Client: The target is a DsrE/DsrF-like family protein from Eubacteriales: MELMKVVFHINEIDKWKTVLANTNNFIKDIGKENVKVEIVANGAAVLIFATSDQNKKNIEIDEISRLSTIGVKINLCKNSLIGFDINDTTLPEYTEVVPSAITKLVKLQMEGYAYIKP

The starting nanobody, numbered sequentially along its chain, is: EVQLVESGGGLVQAGGSLRLFCAASGFTYPIYLTAWLRQAPGKRREWVAYISSSGLAFYADSVRDRFTISRDNAKNTVSLQMNSLKPEDTAIYFCAAVVRVPGDNDDYTEWEIHWGQGTQVTVSS

Structure prediction before any mutation:
Amino acid sequence: MELMKVVFHINEIDKWKTVLANTNNFIKDIGKENVKVEIVANGAAVLIFATSDQNKKNIEIDEISRLSTIGVKINLCKNSLIGFDINDTTLPEYTEVVPSAITKLVKLQMEGYAYIKP
Amino acid sequence: EVQLVESGGGLVQAGGSLRLFCAASGFTYPIYLTAWLRQAPGKRREWVAYISSSGLAFYADSVRDRFTISRDNAKNTVSLQMNSLKPEDTAIYFCAAVVRVPGDNDDYTEWEIHWGQGTQVTVSS
Repeated sequence: MELMKVVFHINEIDKWKTVLANTNNFIKDIGKENVKVEIVANGAAVLIFATSDQNKKNIEIDEISRLSTIGVKINLCKNSLIGFDINDTTLPEYTEVVPSAITKLVKLQMEGYAYIKP
Repeated sequence: EVQLVESGGGLVQAGGSLRLFCAASGFTYPIYLTAWLRQAPGKRREWVAYISSSGLAFYADSVRDRFTISRDNAKNTVSLQMNSLKPEDTAIYFCAAVVRVPGDNDDYTEWEIHWGQGTQVTVSS
């Protein structure tokens, strides 16, 4: 069975709950060994990491961390981090800072990822 | 014209409490979220807490359980209740407002951040 590949695009802080629920449902429906999932965050969505580090008391941060351990890639737009004065050195190790969210989204779609923005 | 005005700063003994206020005026578009940041001497500015228009609140680990951010829609103010203050909480505290503005790029939404002038909080040991 060919891998089913999806990229979730999020640019609003209030959309994390929905994106995380959609990610969990997709993985549950298809099985974690049959999927590749990436999340690309830009705009205000990057603010979820503005006040946190590796502390696991934040429910959404805990869920993002858990998803990363099962292979979900978490991509943060560098331009957005700069615009909101977020220090890269305080971001969790599982995050990947990409130069541009748009470029990352195009690259993933060229690699056969379905694009979903909830 | 857009303004964010902080108040409530001052000198307090360790273990004490302060309440900061941020009053917003002159915004053309609704405020998406309001935040408190702080800058201690010799350090980079850091995010302390923020609250979205839907009431979702987030806190830095160093202040979780001691600080509470809240919004008063009737007064168009956001406040930060700071309890159990420590000398390391000494900083200039800035109010910030994030606004979503319609844009002309590929992304329909543009983001602006507006800053207050800051209010000093000093916690003596």

Consultant: All structures and outcomes here are computed predictions and may not reflect real binding.

Client: The binder's S54 in CDR2 hydrogen-bonds to target D14, and its R100 in CDR3 forms a salt bridge with target E12. Does S54H+R100S weaken or strengthen its grip?

Consultant: It greatly weakens the predicted grip. No reliable bound arrangement emerges. Both acidic residues lose their original partners, which probably matters, though neither mutation can be blamed alone.

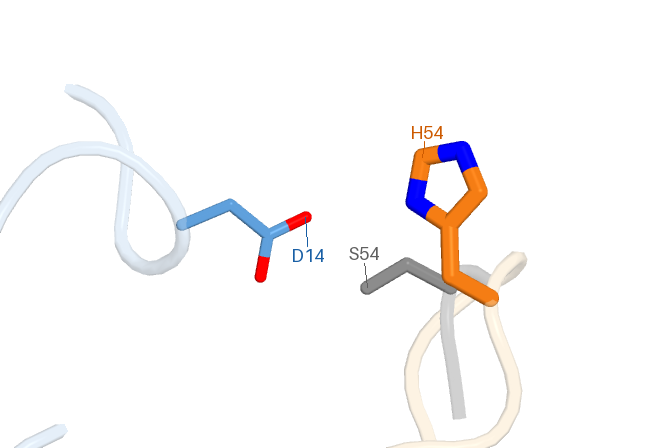
S54H beside target D14, with the old side chain gray, the new one orange and the target blue. Only one of the repeated predictions is pictured each time, with dashes for its possible hydrogen bonds; some don't hold up in repeat predictions, and the text doesn't count them.

Client: In CDR2, L56 grazes target D14 and Y59 grazes target T51. True or false: L56F+Y59F would cost some binding.

Consultant: False; predicted binding is retained. Both phenylalanines stay peripheral, which may explain the tolerance, although binder Y50 loses its hydrogen bond to target I48's backbone. The start remains the parent sequence.

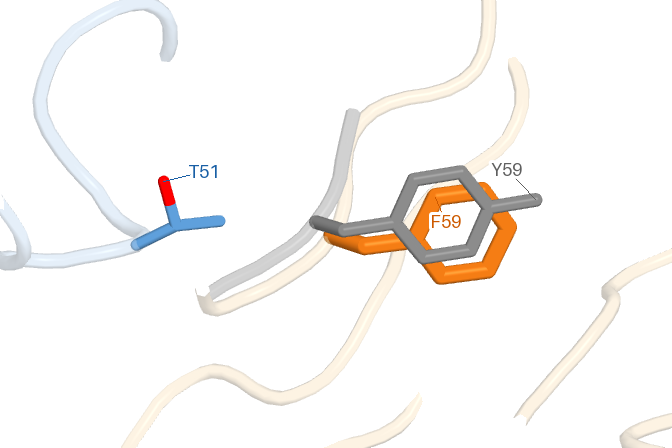
Y59F beside target T51.

Client: Y50 in CDR2 rests against target I13, L47 and T51, and hydrogen-bonds to the backbone of L47 and I48. Might Y50T bind more poorly?

Consultant: Yes, far poorer binding is expected. The design finds no dependable placement, probably because threonine is too short to cover this largely hydrophobic patch.

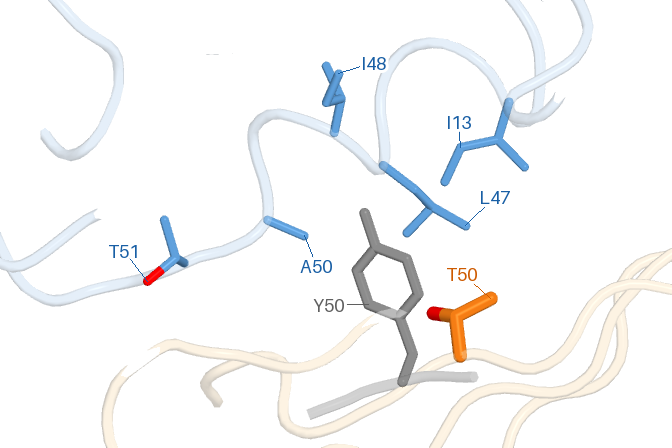
Y50T with target I13, L47, I48 and T51.

Client: I'm considering Y50N+S54H, replacing that same tyrosine and the serine bonded to target D14. Does it bind better or worse than the parent sequence?

Consultant: Much worse; predicted binding drops, with no convincing complex. Small, polar asparagine presumably covers the patch poorly too, though the histidine may contribute.

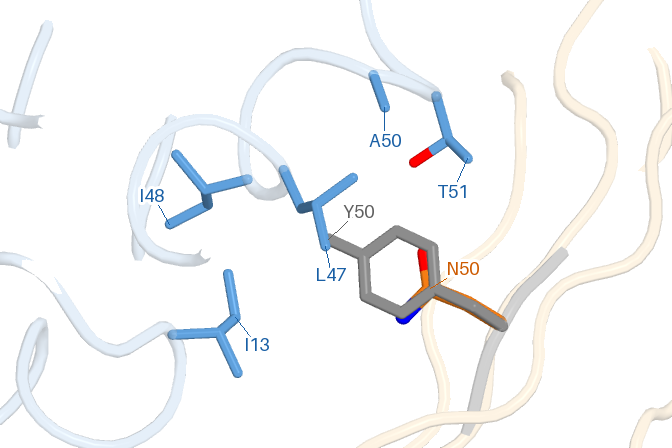
Y50N laid onto the earlier design's pose, with target I13, L47, I48 and T51.

Client: F58 in CDR2 contacts target I13 and I48, while D106 in CDR3 has no lasting partner. Does F58H+D106Y loosen or tighten the grip?

Consultant: It tightens the modelled grip, and this becomes the parent sequence. H58 only brushes target T51 and N58, and Y106 stays unengaged. Binder D61 gains contact with target D53, while binder Y32 and Y50 lose some contacts. None of this clearly explains the gain.

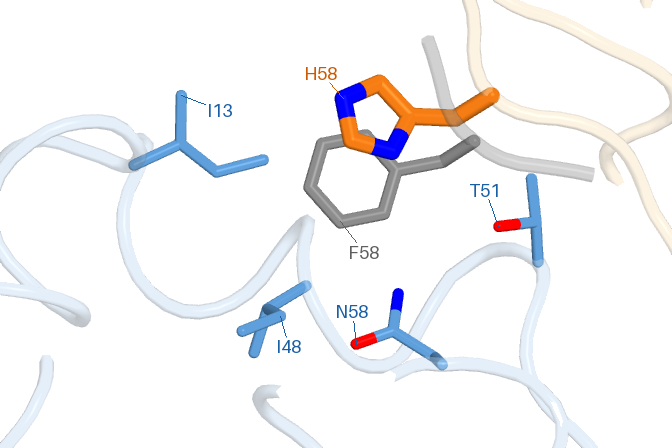
F58H with target I13, I48, T51 and N58.

Client: I113 in CDR3 just reaches target G83 and F84. True or false: I113M would sacrifice binding.

Consultant: False; it gains predicted binding and joins the parent sequence. M113 settles against target F84, and binder D61 adds a hydrogen bond to target N55's backbone. Longer, flexible methionine probably reaches the aromatic ring more easily than branched isoleucine.

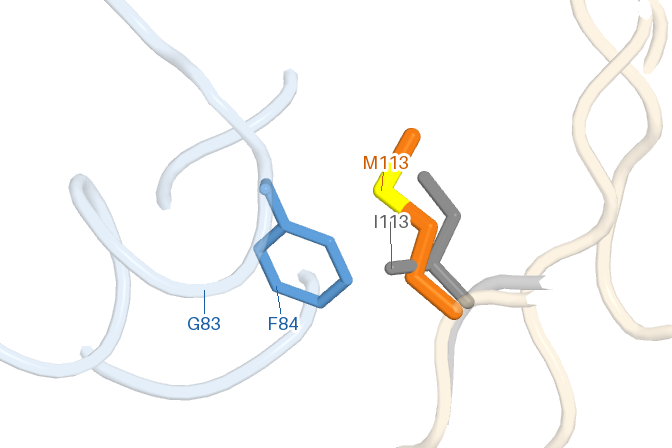
I113M beside target G83 and F84.

Client: Binder Y59 skims target T51, and W111 in CDR3 lies against target E12, G43, A44 and F84. Might Y59N+W111L bind less well?

Consultant: Yes, much weaker binding is expected. N59 still skims T51, but L111 no longer reaches E12, and framework W115 loses target D85. Leucine may fill the site less well than a flat ring, though the two mutations' effects cannot be separated.

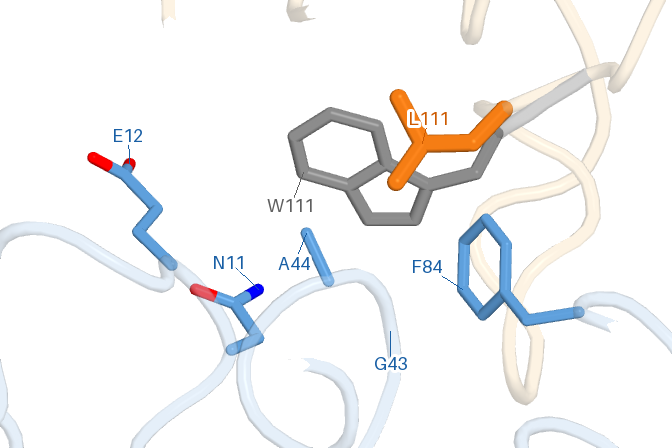
W111L with target E12, G43, A44 and F84.

Client: Binder Y50 now contacts target I13, T51 and the L47 backbone; Y108 in CDR3 has no stable contact. If I order Y50L+Y108L, should I expect better or worse binding?

Consultant: Neither; the prediction is about the same, so the parent sequence stays. L50 keeps the T51 contact and L108 remains free. Binder L56 meets target I13, while binder S52 and S54 bond to target D14. A sizeable hydrophobic residue seems sufficient at 50, perhaps helped by these neighbours.

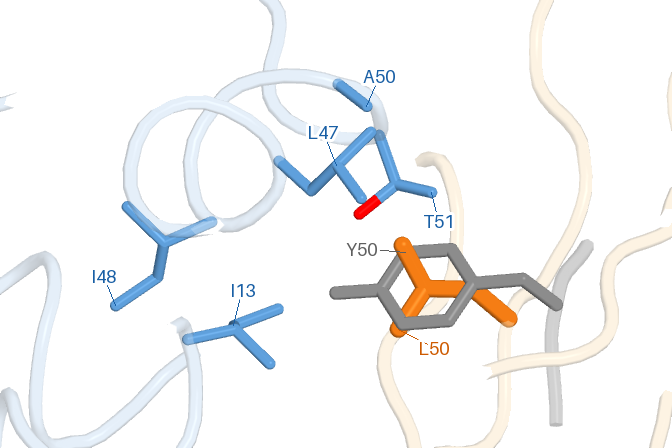
Y50L with target I13, L47 and T51.

Client: Binder H58 lightly touches target T51, as D107 in CDR3 does target N42. Does H58G+D107G weaken or strengthen the hold?

Consultant: It strengthens the predicted hold, giving a new parent sequence. G58 still grazes T51, and G107 has no steady partner. Binder W47, S54 and L56 gain contacts with target T51, D14 and I13 respectively, although Y50 loses its backbone bond. Either glycine might give nearby residues freedom to settle.

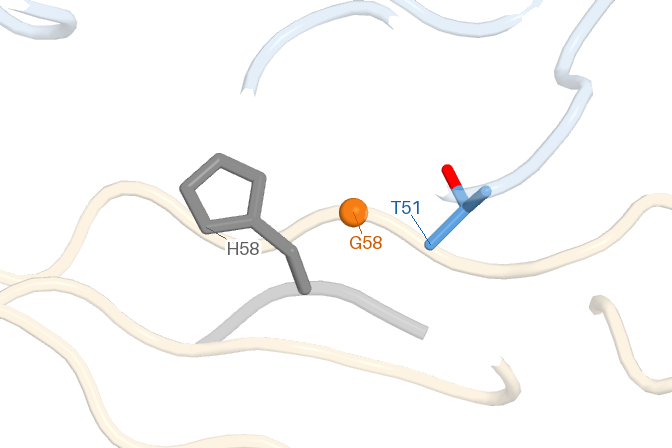
H58G beside target T51.

Client: Y32 in CDR1 leans on target I13 and A44 and hydrogen-bonds to I13's backbone; binder Y108 is unengaged. True or false: Y32S+Y108F would cost binding.

Consultant: False; computed binding holds, and the parent sequence is unchanged. S32 merely brushes target D14, and F108 stays free. Binder Y50 gains contacts with target I48 and A50, possibly compensating for the missing ring.

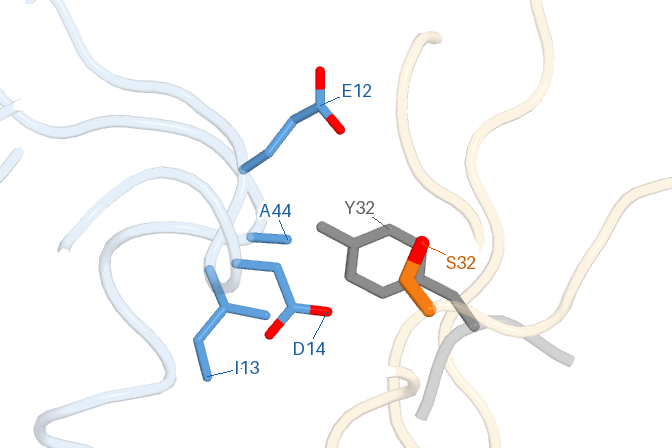
Y32S with target I13, D14 and A44.

Client: V98 in CDR3 sits against target L47 and F84. Might V98I bind more poorly?

Consultant: No; similar binding is expected. Isoleucine meets the same hydrophobic pair, so its extra carbon apparently fits but adds little. The parent sequence keeps valine.

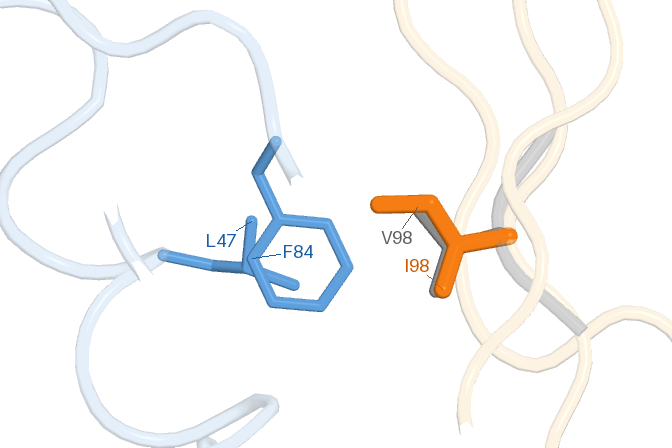
V98I with target L47 and F84.

Client: Binder W111 now covers target G43, A44 and F84, while Y108 has no partner. Is Y108F+W111E a better or worse design to order?

Consultant: Worse; predicted binding drops. F108 stays free, while E111 keeps those contacts and adds a hydrogen bond to A44's backbone. That bond probably cannot repay the cost of placing a charge against a nonpolar surface.

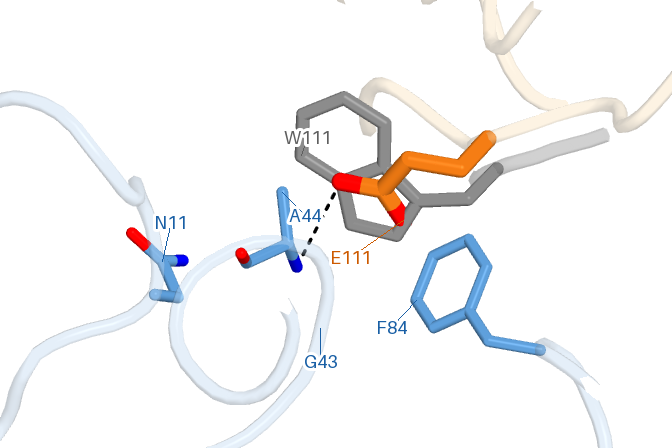
W111E with target G43, A44 and F84.

Client: Y32W+Y108T replaces the binder tyrosine on target I13 and A44, along with the unengaged one. Does it weaken or strengthen the grip?

Consultant: It sharply weakens the modelled grip. W32 contacts target E12 instead, without the backbone bond, and T108 makes no lasting contact. Since serine is tolerated at 32, excess bulk seems likelier than the lost bond to be responsible, though Y108T may contribute.

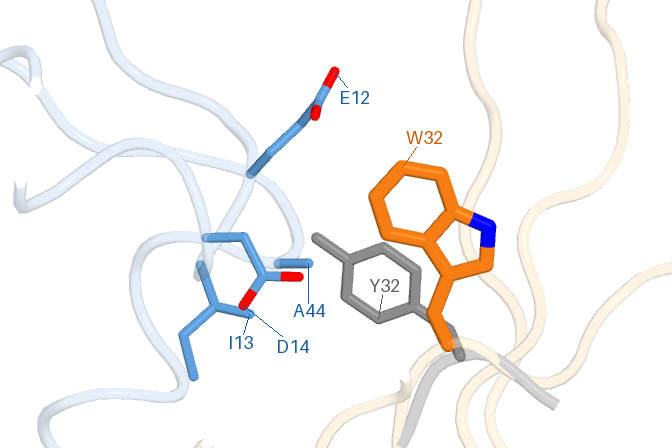
Y32W with target E12, I13 and A44.

Client: Take the binder's free Y108 again, and W111 on target G43, A44 and F84. True or false: Y108F+W111F would lose binding.

Consultant: False; binding is predicted to hold, and the parent sequence stands. F111 preserves those contacts, and F108 just reaches target I102. Compared with the glutamate design, which also carries Y108F, this suggests an aromatic ring suits 111.

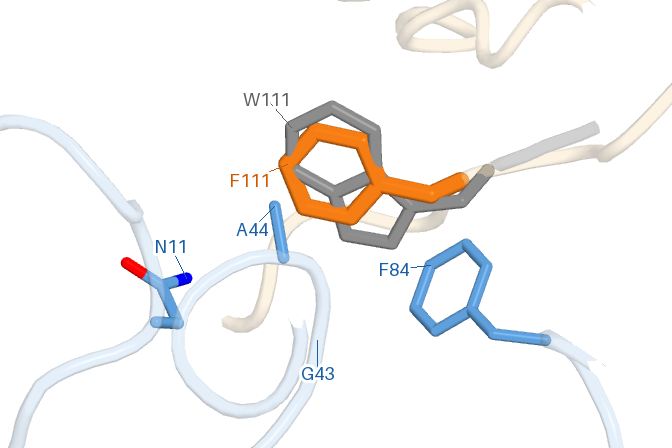
W111F with target G43, A44 and F84.

Client: L33 in CDR1 contacts target L47, and binder Y59 makes a backbone hydrogen bond with target T51. Might L33I+Y59H bind less well?

Consultant: Yes, poorer binding is expected. I33 keeps L47 and adds target I13, but H59 bonds to target N55 instead, and framework W47 also loses T51. A looser fit around T51 may be the cause, though neither mutation is isolated.

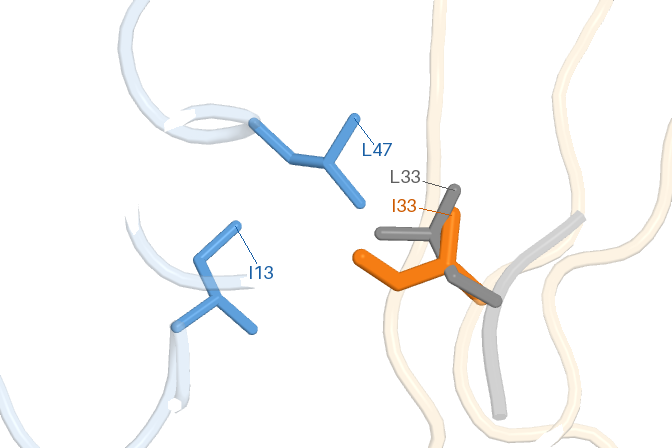
L33I with target I13 and L47.

Client: I'm weighing R100K+Y108F. Binder R100 pairs with target E12, and Y108 has no steady contact. Is binding better or worse?

Consultant: Neither; predicted binding is about the same, and the design is not carried forward. F108 stays free and K100 keeps the salt bridge, suggesting that either positive side chain serves.

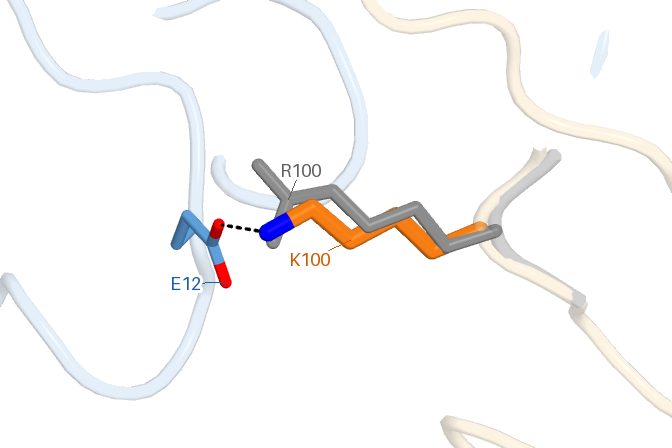
R100K beside target E12.

Client: Binder G58 skims target T51, and R100 has that salt bridge to target E12. Does G58P+R100Y loosen or tighten the hold?

Consultant: It loosens the predicted hold. P58 still skims T51, but Y100 has no stable partner. Binder L56, Y59 and V98 lose contacts, while Y50 and D61 gain some. The missing charge and proline's rigid backbone are both plausible causes.

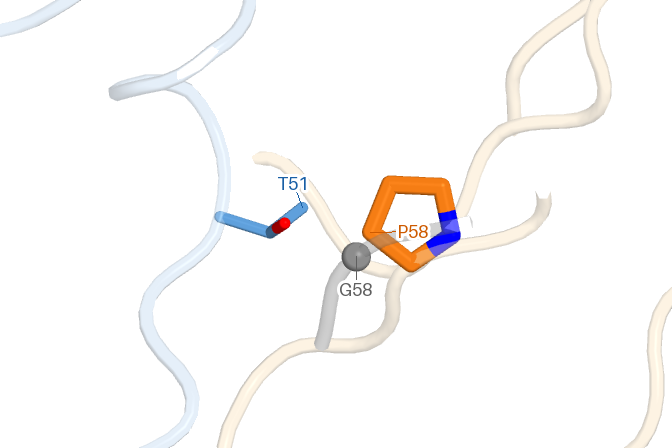
G58P beside target T51.

Client: Binder Y50 rests on target I13 and T51, and R100 pairs with target E12. True or false: Y50F+R100K would cost binding.

Consultant: False; predicted binding is retained, and the parent sequence stays. F50 and K100 keep those same partners, so the tyrosine hydroxyl appears dispensable here.

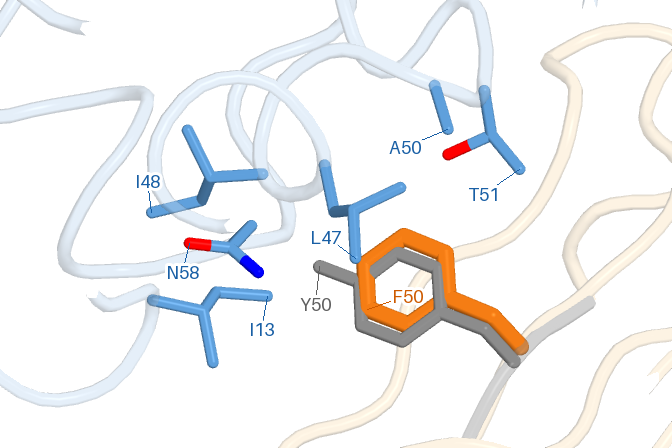
Y50F with target I13, L47 and T51.

Client: Which design ranks highest overall?

Consultant: The one carrying F58G+D106Y+D107G+I113M, predicted to bind far better than the start, with a confidently modelled interface: EVQLVESGGGLVQAGGSLRLFCAASGFTYPIYLTAWLRQAPGKRREWVAYISSSGLAGYADSVRDRFTISRDNAKNTVSLQMNSLKPEDTAIYFCAAVVRVPGDNYGYTEWEMHWGQGTQVTVSS

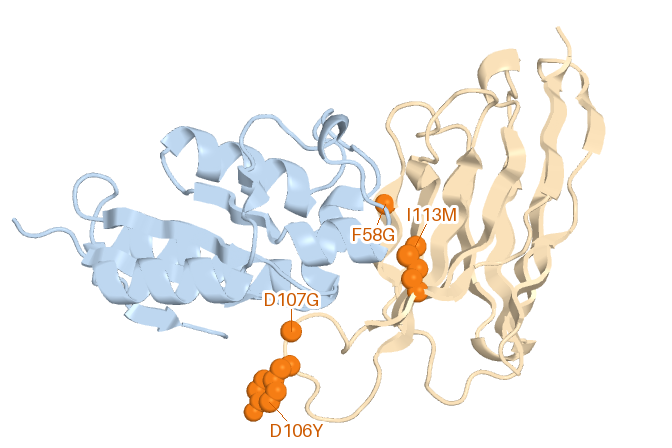
The whole final complex, with the target pale blue, the binder pale orange and side chains that differ from the start as orange spheres.

Client: What does this target want from a binder?

Consultant: The predictions favor hydrophobic cover over target I13, A44, L47 and F84. On the binder, that means tyrosine, phenylalanine or leucine at 50, valine or isoleucine at 98, an aromatic ring at 111 and methionine at 113. Framework W47 also spans this surface, though it is never varied.

Around that core, they favor a positive residue at 100 for target E12, and the top design keeps S54 bonded to target D14 and framework R45 paired with target D85. Glycines at 58 and 107 and tyrosine at 106 accompany predicted gains, but only in paired mutations.

They argue against small polar residues at 50 and glutamate at 111. Less certainly, because other mutations come with them, they disfavor tryptophan at 32, leucine at 111, an uncharged residue at 100, and asparagine or histidine at 59.